Student: The target is a DUF6894 domain-containing protein from Methylobacteriaceae: MPRYFFDTHDGEFHRDDEGSEQADFEAARKEAMIFLPEVARWEIPKDGDHRSFSVFVRDESGAIVYTGTLTYSGLRLTSAG

The starting nanobody, numbered sequentially, is: QVQLVESGGGMVQPGGSLRLSCAASGFTSHLAFMSWVRRAPGKGPEWVSTISQARGKTYYADSVKGRFTISRDNAKNTLYLQMNSLKPEDTALYYCARLGVGPDDGDARDYWGQGTQVTVSS

Predicted starting complex, target first:
Amino acid sequence: MPRYFFDTHDGEFHRDDEGSEQADFEAARKEAMIFLPEVARWEIPKDGDHRSFSVFVRDESGAIVYTGTLTYSGLRLTSAG
Amino acid sequence: QVQLVESGGGMVQPGGSLRLSCAASGFTSHLAFMSWVRRAPGKGPEWVSTISQARGKTYYADSVKGRFTISRDNAKNTLYLQMNSLKPEDTALYYCARLGVGPDDGDARDYWGQGTQVTVSS
């Protein structure tokens, strides 16, 4: 099975040196797509009107073959006083 | 198929230590948020600790901060909970879990192990 590496950015960059065997590119893409909501669930409520989370999927050659970004922007809406 | 198998529970005196293990199969655990949850006699589930994906950020309930350490060995696909300075109120059935997994063919459920019993008494 091909091996893919999931580098992430959640305010800090994290290189994935371990990697994961995935059936194919589509499987790796789905793992990246699952990653982003999971990290957002834990991080946004901590301090999170403006948070951005990215994942970069690398193949064994080192090439980035997929990237995803999830951005949260919140705003309190009030009437002008 | 996802399987989580906990081990390492037992009886220990107050102030003692135990290390729990959770063997995971059917997924790559370092790509997931993994949690320990405990259920004391007559009570509902209580979240204990969580470790994030690849970076391994750790989160703890206030009741265990400074005493428990969550970790994992990615090569063994195994999650650990090191429990130090154990107290009688730590007595519970401890579960390993992957919580909040979104659907990929309609499978939108939490995955739990069978639990391992920790009993802290004199």

Tutor: Every structure and every effect on binding here comes from computation, not experiment.

Student: Consider R55K+Y59E+R98D in the binder. Does it raise, lower or preserve binding?

Tutor: It lowers predicted binding, so the starting design remains the running best. These CDR2 and CDR3 substitutions make the binder more negative, but neither version settles into a reliable pose, so contacts cannot explain the drop.

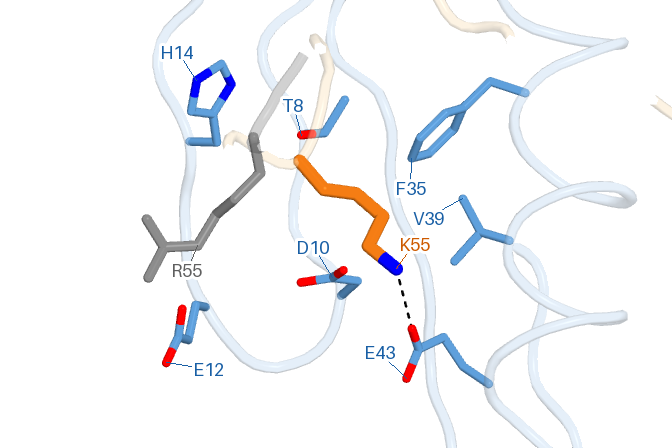
R55K is shown with target Asp10, Glu12 and His14, with the old side chain gray, the new one orange and target residues blue. The close-ups each come from a single predicted structure, whose polar contacts are dashed; the text follows the consensus of the predictions, so the two can differ.

Student: Should F33Y+L99M be avoided?

Tutor: Not necessarily; it is predicted to be neutral, and the start stays. In CDR1, Tyr33 rests against target Glu38, Val39 and Trp42, while Met99 in CDR3 only grazes Glu38. The start offers no trustworthy contacts for comparison.

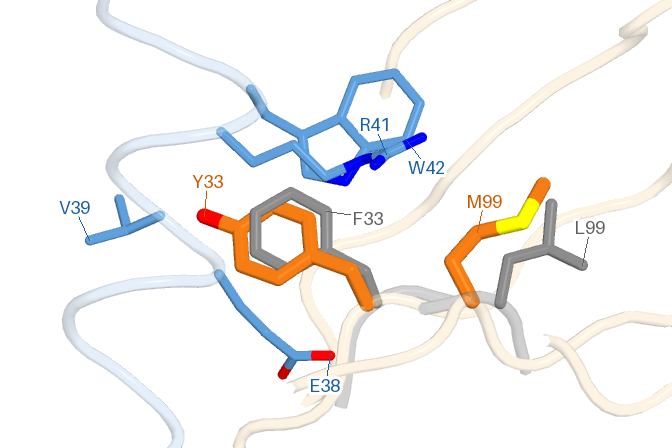
F33Y+L99M is shown with target Glu38, Val39, Arg41 and Trp42.

Student: My colleague thinks L31M+S52N binds more poorly than the running best. Is that true?

Tutor: No, it is predicted to bind more strongly and becomes the running best. Where the start's placement is uncertain, Met31 now lies against target Phe6, Glu31 and Phe35, a largely aromatic patch suited to a flexible, nonpolar side chain. Binder Asn52 just brushes target Phe35 and Val39. Either substitution could contribute.

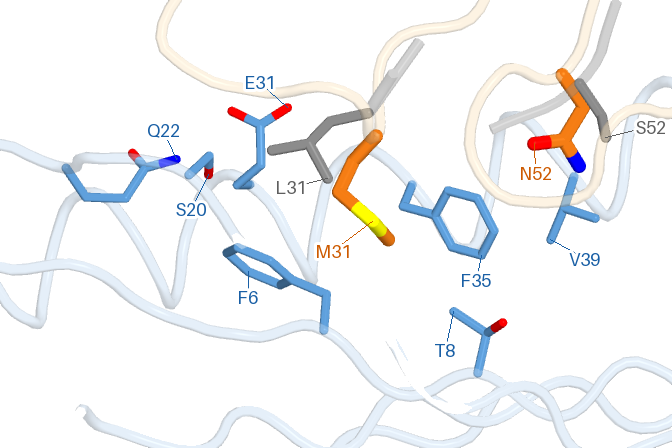
L31M+S52N is shown with target Phe6, Glu31, Phe35 and Val39.

Student: How does M31L+K57R change affinity?

Tutor: It probably lowers it, by the prediction. Binder Leu31 keeps target Phe6 and Phe35 but loses methionine's contact with Glu31, while Arg57 makes the same salt bridges to target Asp10 and Glu43 as lysine. Binder His30 and Arg55 also lose contacts, so the cause is not isolated.

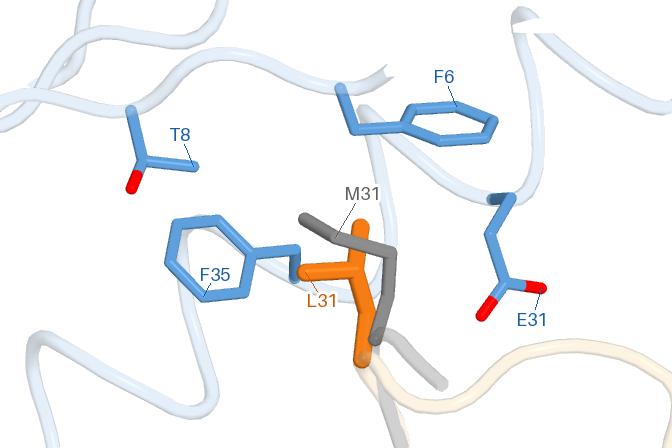
M31L is shown with target Phe6, Glu31 and Phe35.

Student: Consider N52Y+V101M. Does binding rise, fall or hold?

Tutor: It falls in the model. Tyr52 meets target Phe35 more fully than asparagine does, but Met101 gives up valine's contact with target Ile34. Binder Arg72 also loses its salt bridge to target Glu18. These losses may outweigh the aromatic packing.

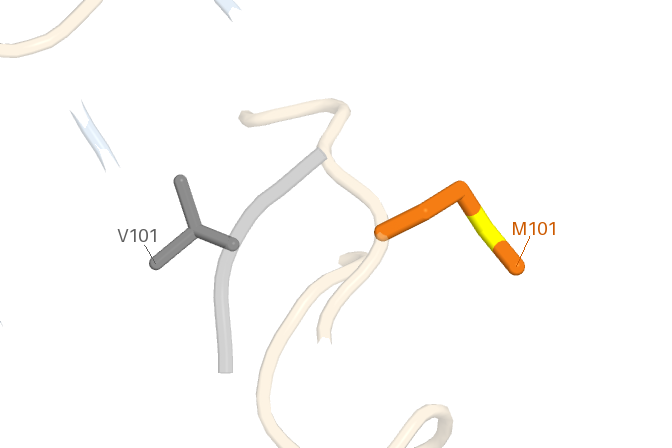
V101M is shown with the old binder overlaid on the new pose and no target residue near enough to draw.

Student: Should A54L+R55T be avoided?

Tutor: No, it boosts predicted binding and becomes the running best. In CDR2, Ala54 touches only target Phe35, whereas Leu54 also reaches His14 and Asp16 and hydrogen-bonds to His14 through its backbone. Thr55 keeps the His14 contact but gives up arginine's polar links to target Thr8, Asp10 and Glu12. Added packing may compensate, or a long arginine may be costly to hold in place.

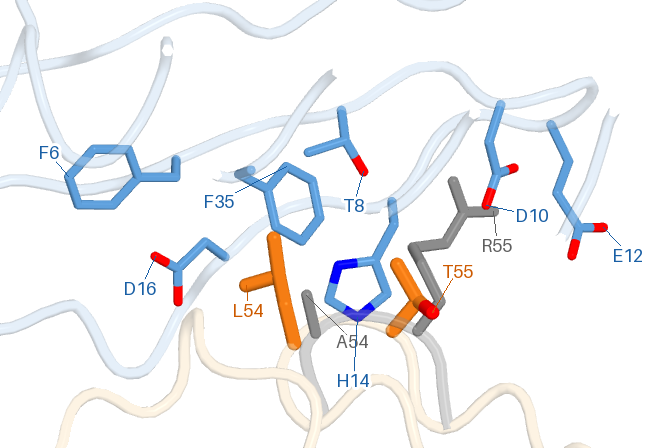
A54L+R55T is shown with target Asp10, His14, Asp16 and Phe35.

Student: Is H30T+M31I+L54A weaker than the running best, as my colleague suspects?

Tutor: No, its computed binding is stronger, and it takes over as the running best. Thr30 keeps histidine's hydrogen bond to target Asp16 and adds side-chain and backbone bonds to Ser20. Ile31 still covers target Phe6 and Phe35, while Ala54 retreats to Phe35 alone. Binder Thr28 gains hydrogen bonds to target Glu21 and Gln22, and binder Ser29 to Glu31. A better-seated CDR1 is a plausible reason.

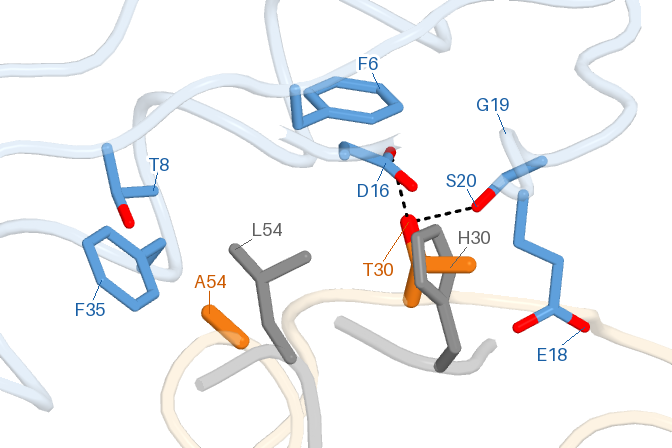
H30T+L54A is shown with target Asp16, Glu18, Ser20 and Phe35.

Student: What does S29F+T30I+R98K do to affinity?

Tutor: It is expected to lower it sharply. Phe29 loses serine's hydrogen bond to target Glu31, and Lys98, though still positive, loses arginine's salt bridge to that residue. Ile30 has no hydroxyl and only skims target Asp16 and Glu18. Stripping several polar anchors together probably explains the fall.

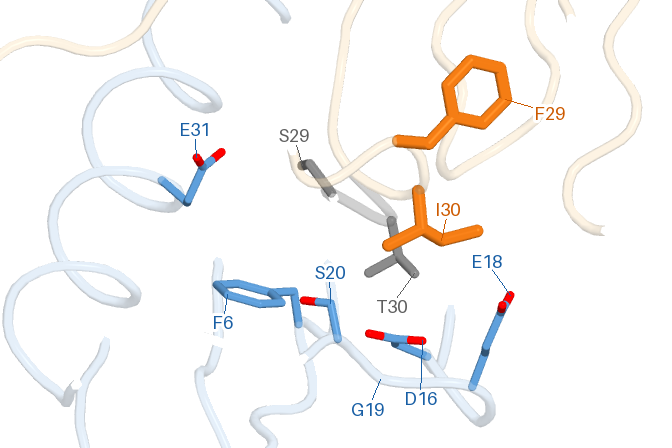
S29F+T30I is shown with target Asp16, Glu18, Ser20 and Glu31.

Student: Take T30V+F33R. Does it raise, lower or preserve binding?

Tutor: It greatly lowers predicted binding, and the pose changes. Val30 has threonine's shape without its hydroxyl and holds no lasting contact. Arg33 forms salt bridges with target Glu31 and Glu38 but abandons phenylalanine's packing against Phe35, Val39 and Trp42. Charge pairing apparently cannot repay the combined losses.

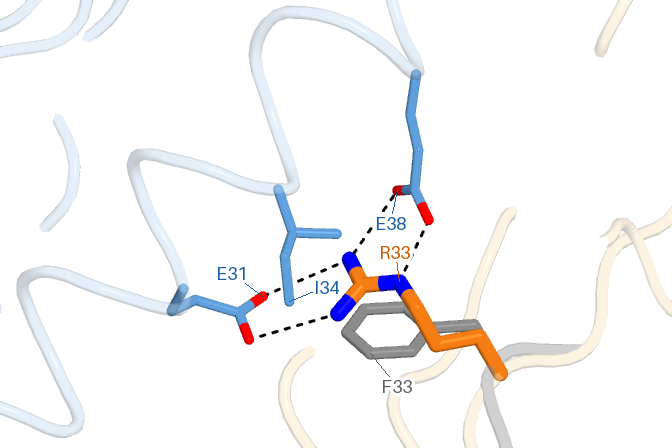
F33R is shown with target Glu31, Ile34 and Glu38, the old binder overlaid on the new pose.

Student: Should T55R+L99K be avoided?

Tutor: Yes, modelled binding drops steeply. Arg55 keeps threonine's contact with target His14 and adds salt bridges to Asp10 and Glu12, while Lys99 meets target Glu38 more fully than leucine. However, binder Lys57 loses Asp10 and sits near the target's positive Lys46, and binder Ala54 leaves Phe35. Arginine may be displacing its neighbours.

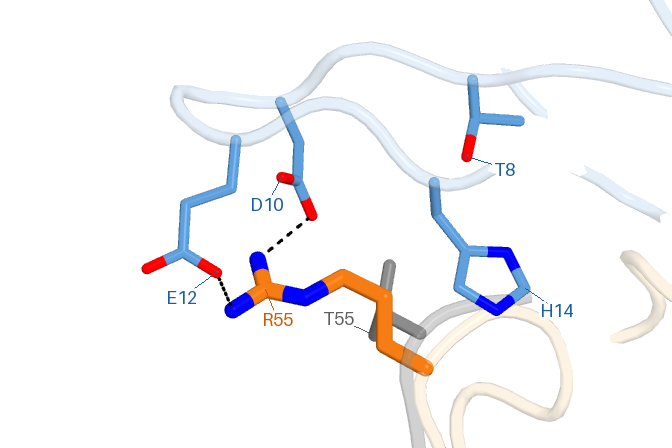
T55R is shown with target Asp10, Glu12 and His14.

Student: My colleague expects K57E+L99A to bind more poorly. Do you agree?

Tutor: No, predicted binding is comparable, and the running best stays. Glu57 trades lysine's salt bridge with target Asp10 for one with Lys46, though it lies near the negative Glu43. This mixed patch seems to accept either charge. Ala99, like leucine, hardly reaches target Glu38.

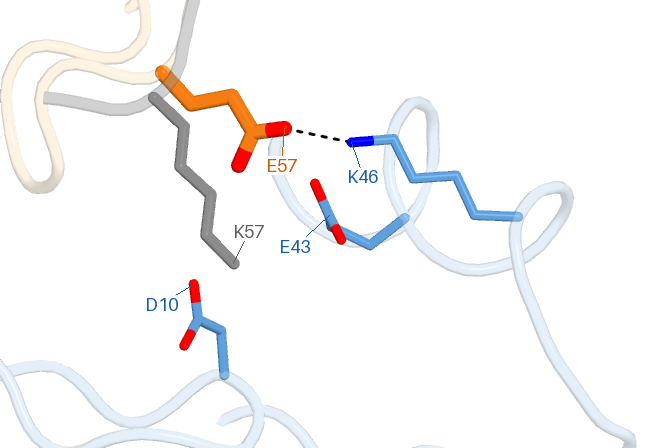
K57E is shown with target Asp10, Glu43 and Lys46.

Student: How does Y59W+R98Y change affinity?

Tutor: It probably lowers it a great deal, and the candidate has no dependable modelled pose. In the running best, Tyr59 lies against target Trp42 and Lys46 and hydrogen-bonds to Glu43, while Arg98 pairs with target Glu31. Tryptophan lacks that hydroxyl and tyrosine lacks that charge, so both anchors may be lost.

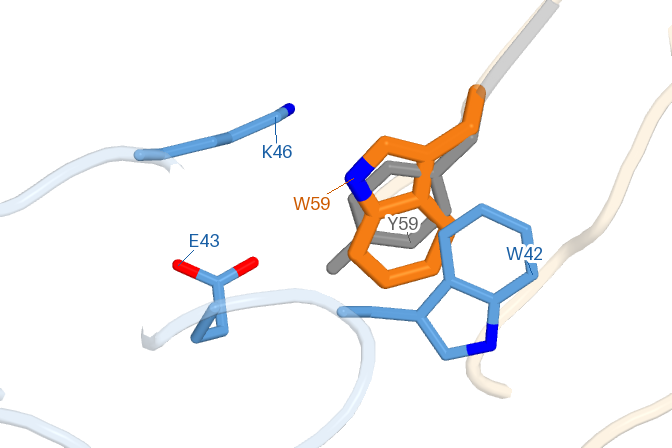
Y59W is shown with target Trp42, Glu43 and Lys46, the variant overlaid on the earlier design's pose.

Student: Consider Y59M+L99V. Is binding raised, lowered or preserved?

Tutor: Lowered, by the prediction. Met59 retains contact with target Trp42 and Lys46 but loses tyrosine's hydrogen bond to Glu43. Val99 sits more firmly against target Glu38, yet binder Thr30 loses its bonds to target Ser20. The missing hydrogen bonds may matter more than the extra packing.

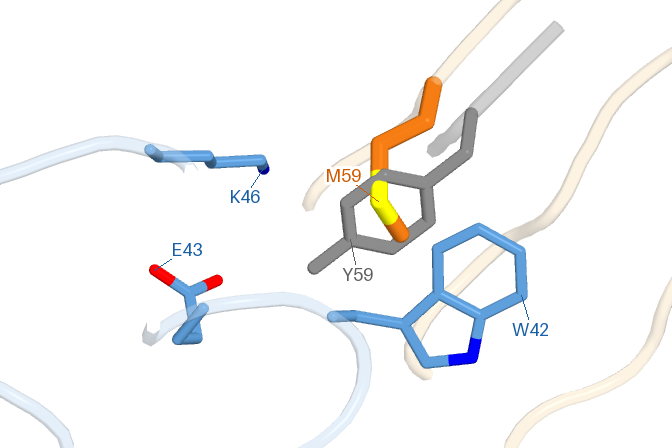
Y59M is shown with target Trp42, Glu43 and Lys46.

Student: Is N52L+V101L one to avoid?

Tutor: Yes, computed binding falls a long way. Both positions go from glancing contact to fuller packing, Leu52 against target Phe35 and Leu101 against target Ile34 and Glu38. Meanwhile, binder Ala54 loses Phe35, binder Thr28 loses its bond to Gln22, and binder Lys57 nears the target's like-charged Arg51. The leucines may disturb the wider fit, though the contacts hardly explain so large a drop.

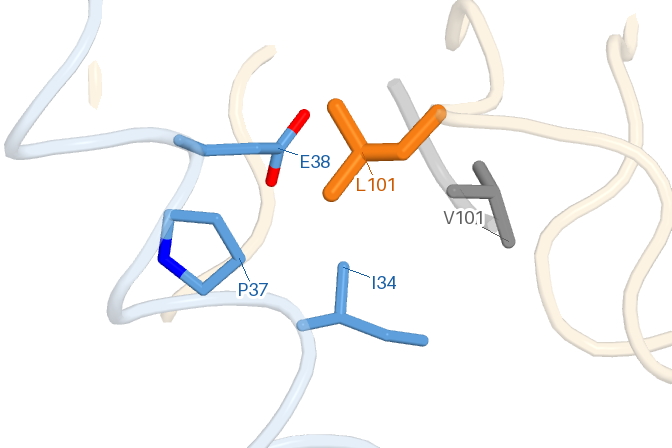
V101L is shown with target Ile34, Pro37 and Glu38.

Student: Does A54N+T55R+L99G bind more poorly, as my colleague believes?

Tutor: Yes, far more poorly in the prediction. Asn54 keeps target Phe35 and adds a hydrogen bond to Thr8, and Arg55 again pairs with target Asp10 and Glu12. Once more, binder Lys57 loses Asp10 and approaches Lys46, which suggests competition for the aspartate. Gly99 stays marginal at target Glu38 but may loosen CDR3.

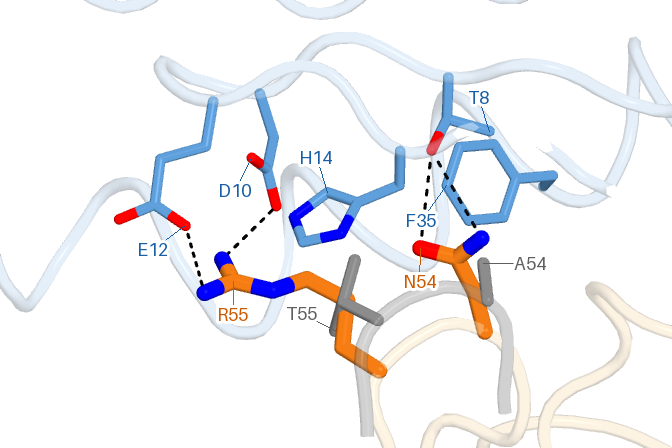
A54N+T55R is shown with target Thr8, Asp10, Glu12 and Phe35.

Student: How does T50Y+L99F affect affinity?

Tutor: It is expected to lower it severely, and no reliable pose emerges. In the running best, the small Thr50 sits against target Trp42, and Leu99 grazes target Glu38. Two aromatic rings may crowd this region, but there are no new contacts to confirm that.

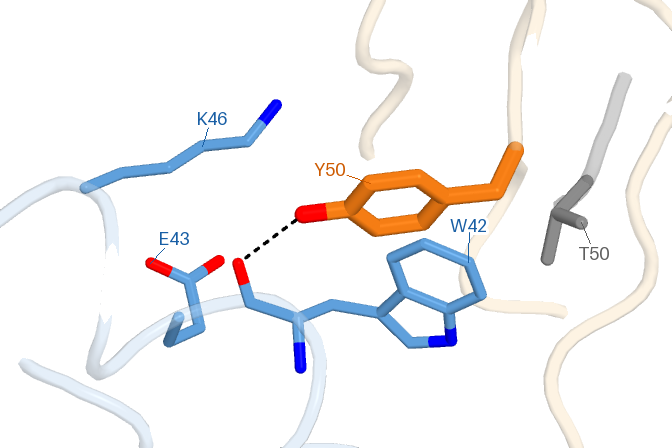
T50Y is shown with target Trp42, Glu43 and Lys46.

Student: Consider T50E+T55S. Does binding rise, fall or hold?

Tutor: Predicted binding falls. Glu50 keeps threonine's contact with target Trp42 and adds a hydrogen bond to it, but brings a negative charge close to Glu38. Ser55 still meets target His14, while binder Thr28 loses its bond to target Gln22. Repulsion between the glutamates is a plausible cost.

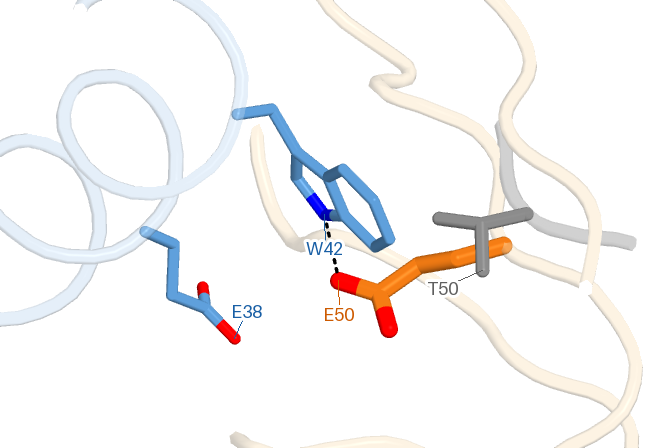
T50E is shown with target Glu38 and Trp42.

Student: Should T30N+F33L+V101Y be avoided?

Tutor: Yes, modelled binding drops heavily. Asn30 hydrogen-bonds to target Asp16 and the Gly19 backbone but lacks threonine's packing and its bonds to Ser20. Leu33 loses phenylalanine's contact with target Val39, and binder Thr28 loses its bond to Glu21. Tyr101 gains a hydrogen bond to target Glu31, apparently too little to offset a looser CDR1.

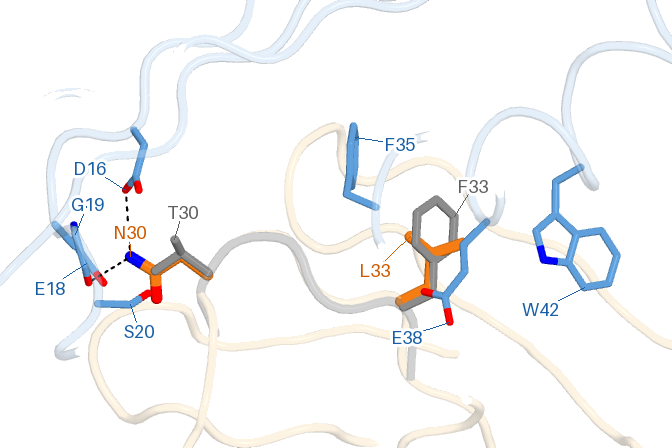
T30N+F33L is shown with target Asp16, Gly19, Ser20, Phe35 and Trp42.

Student: Which candidate is best overall?

Tutor: The one produced by H30T+M31I+L54A. It differs from the start by H30T+L31I+S52N+R55T, is predicted to bind far better, and has a confidently modelled interface: QVQLVESGGGMVQPGGSLRLSCAASGFTSTIAFMSWVRRAPGKGPEWVSTINQATGKTYYADSVKGRFTISRDNAKNTLYLQMNSLKPEDTALYYCARLGVGPDDGDARDYWGQGTQVTVSS

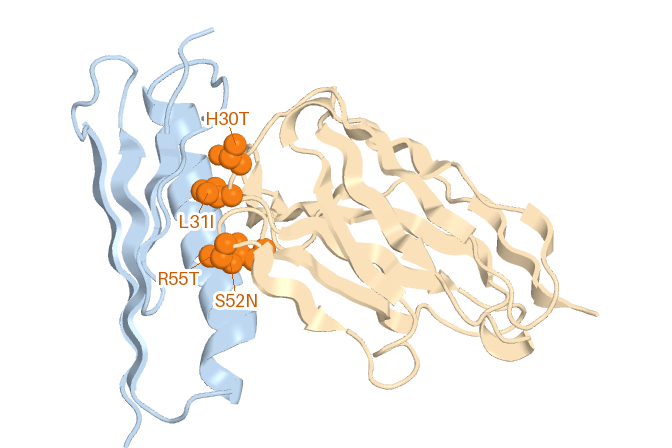
The whole final complex is shown with the target pale blue, the binder pale orange and side chains that differ from the start as orange spheres.

Student: What does this target want from a binder?

Tutor: The substitutions come in groups, so single-position preferences are inferences. In CDR1, the predictions favor small hydroxyl-bearing residues: Thr28, Ser29 and especially Thr30, which bonds to target Asp16 and Ser20. Beside them, they favor nonpolar Ile31 against target Phe6 and Phe35, and an aromatic residue at 33 against target Val39 and Trp42. The binder's Trp47, compact Thr50 and Tyr59 also meet Trp42, with the tyrosine bonding to Glu43. Binder Arg72, Arg98 and Asp104 supply salt bridges to target Glu18, Glu31 and Lys30, respectively.

Binder position 57 appears to tolerate either charge, and 99 can be alanine. The predictions disfavor candidates that replace Thr30, Tyr59 or Arg98, put bulk or negative charge at 50, enlarge 52 and 101, or restore Arg55. Overall, they favor preserving CDR1's hydrogen bonds and the aromatic packing over adding salt bridges at their neighbours' expense.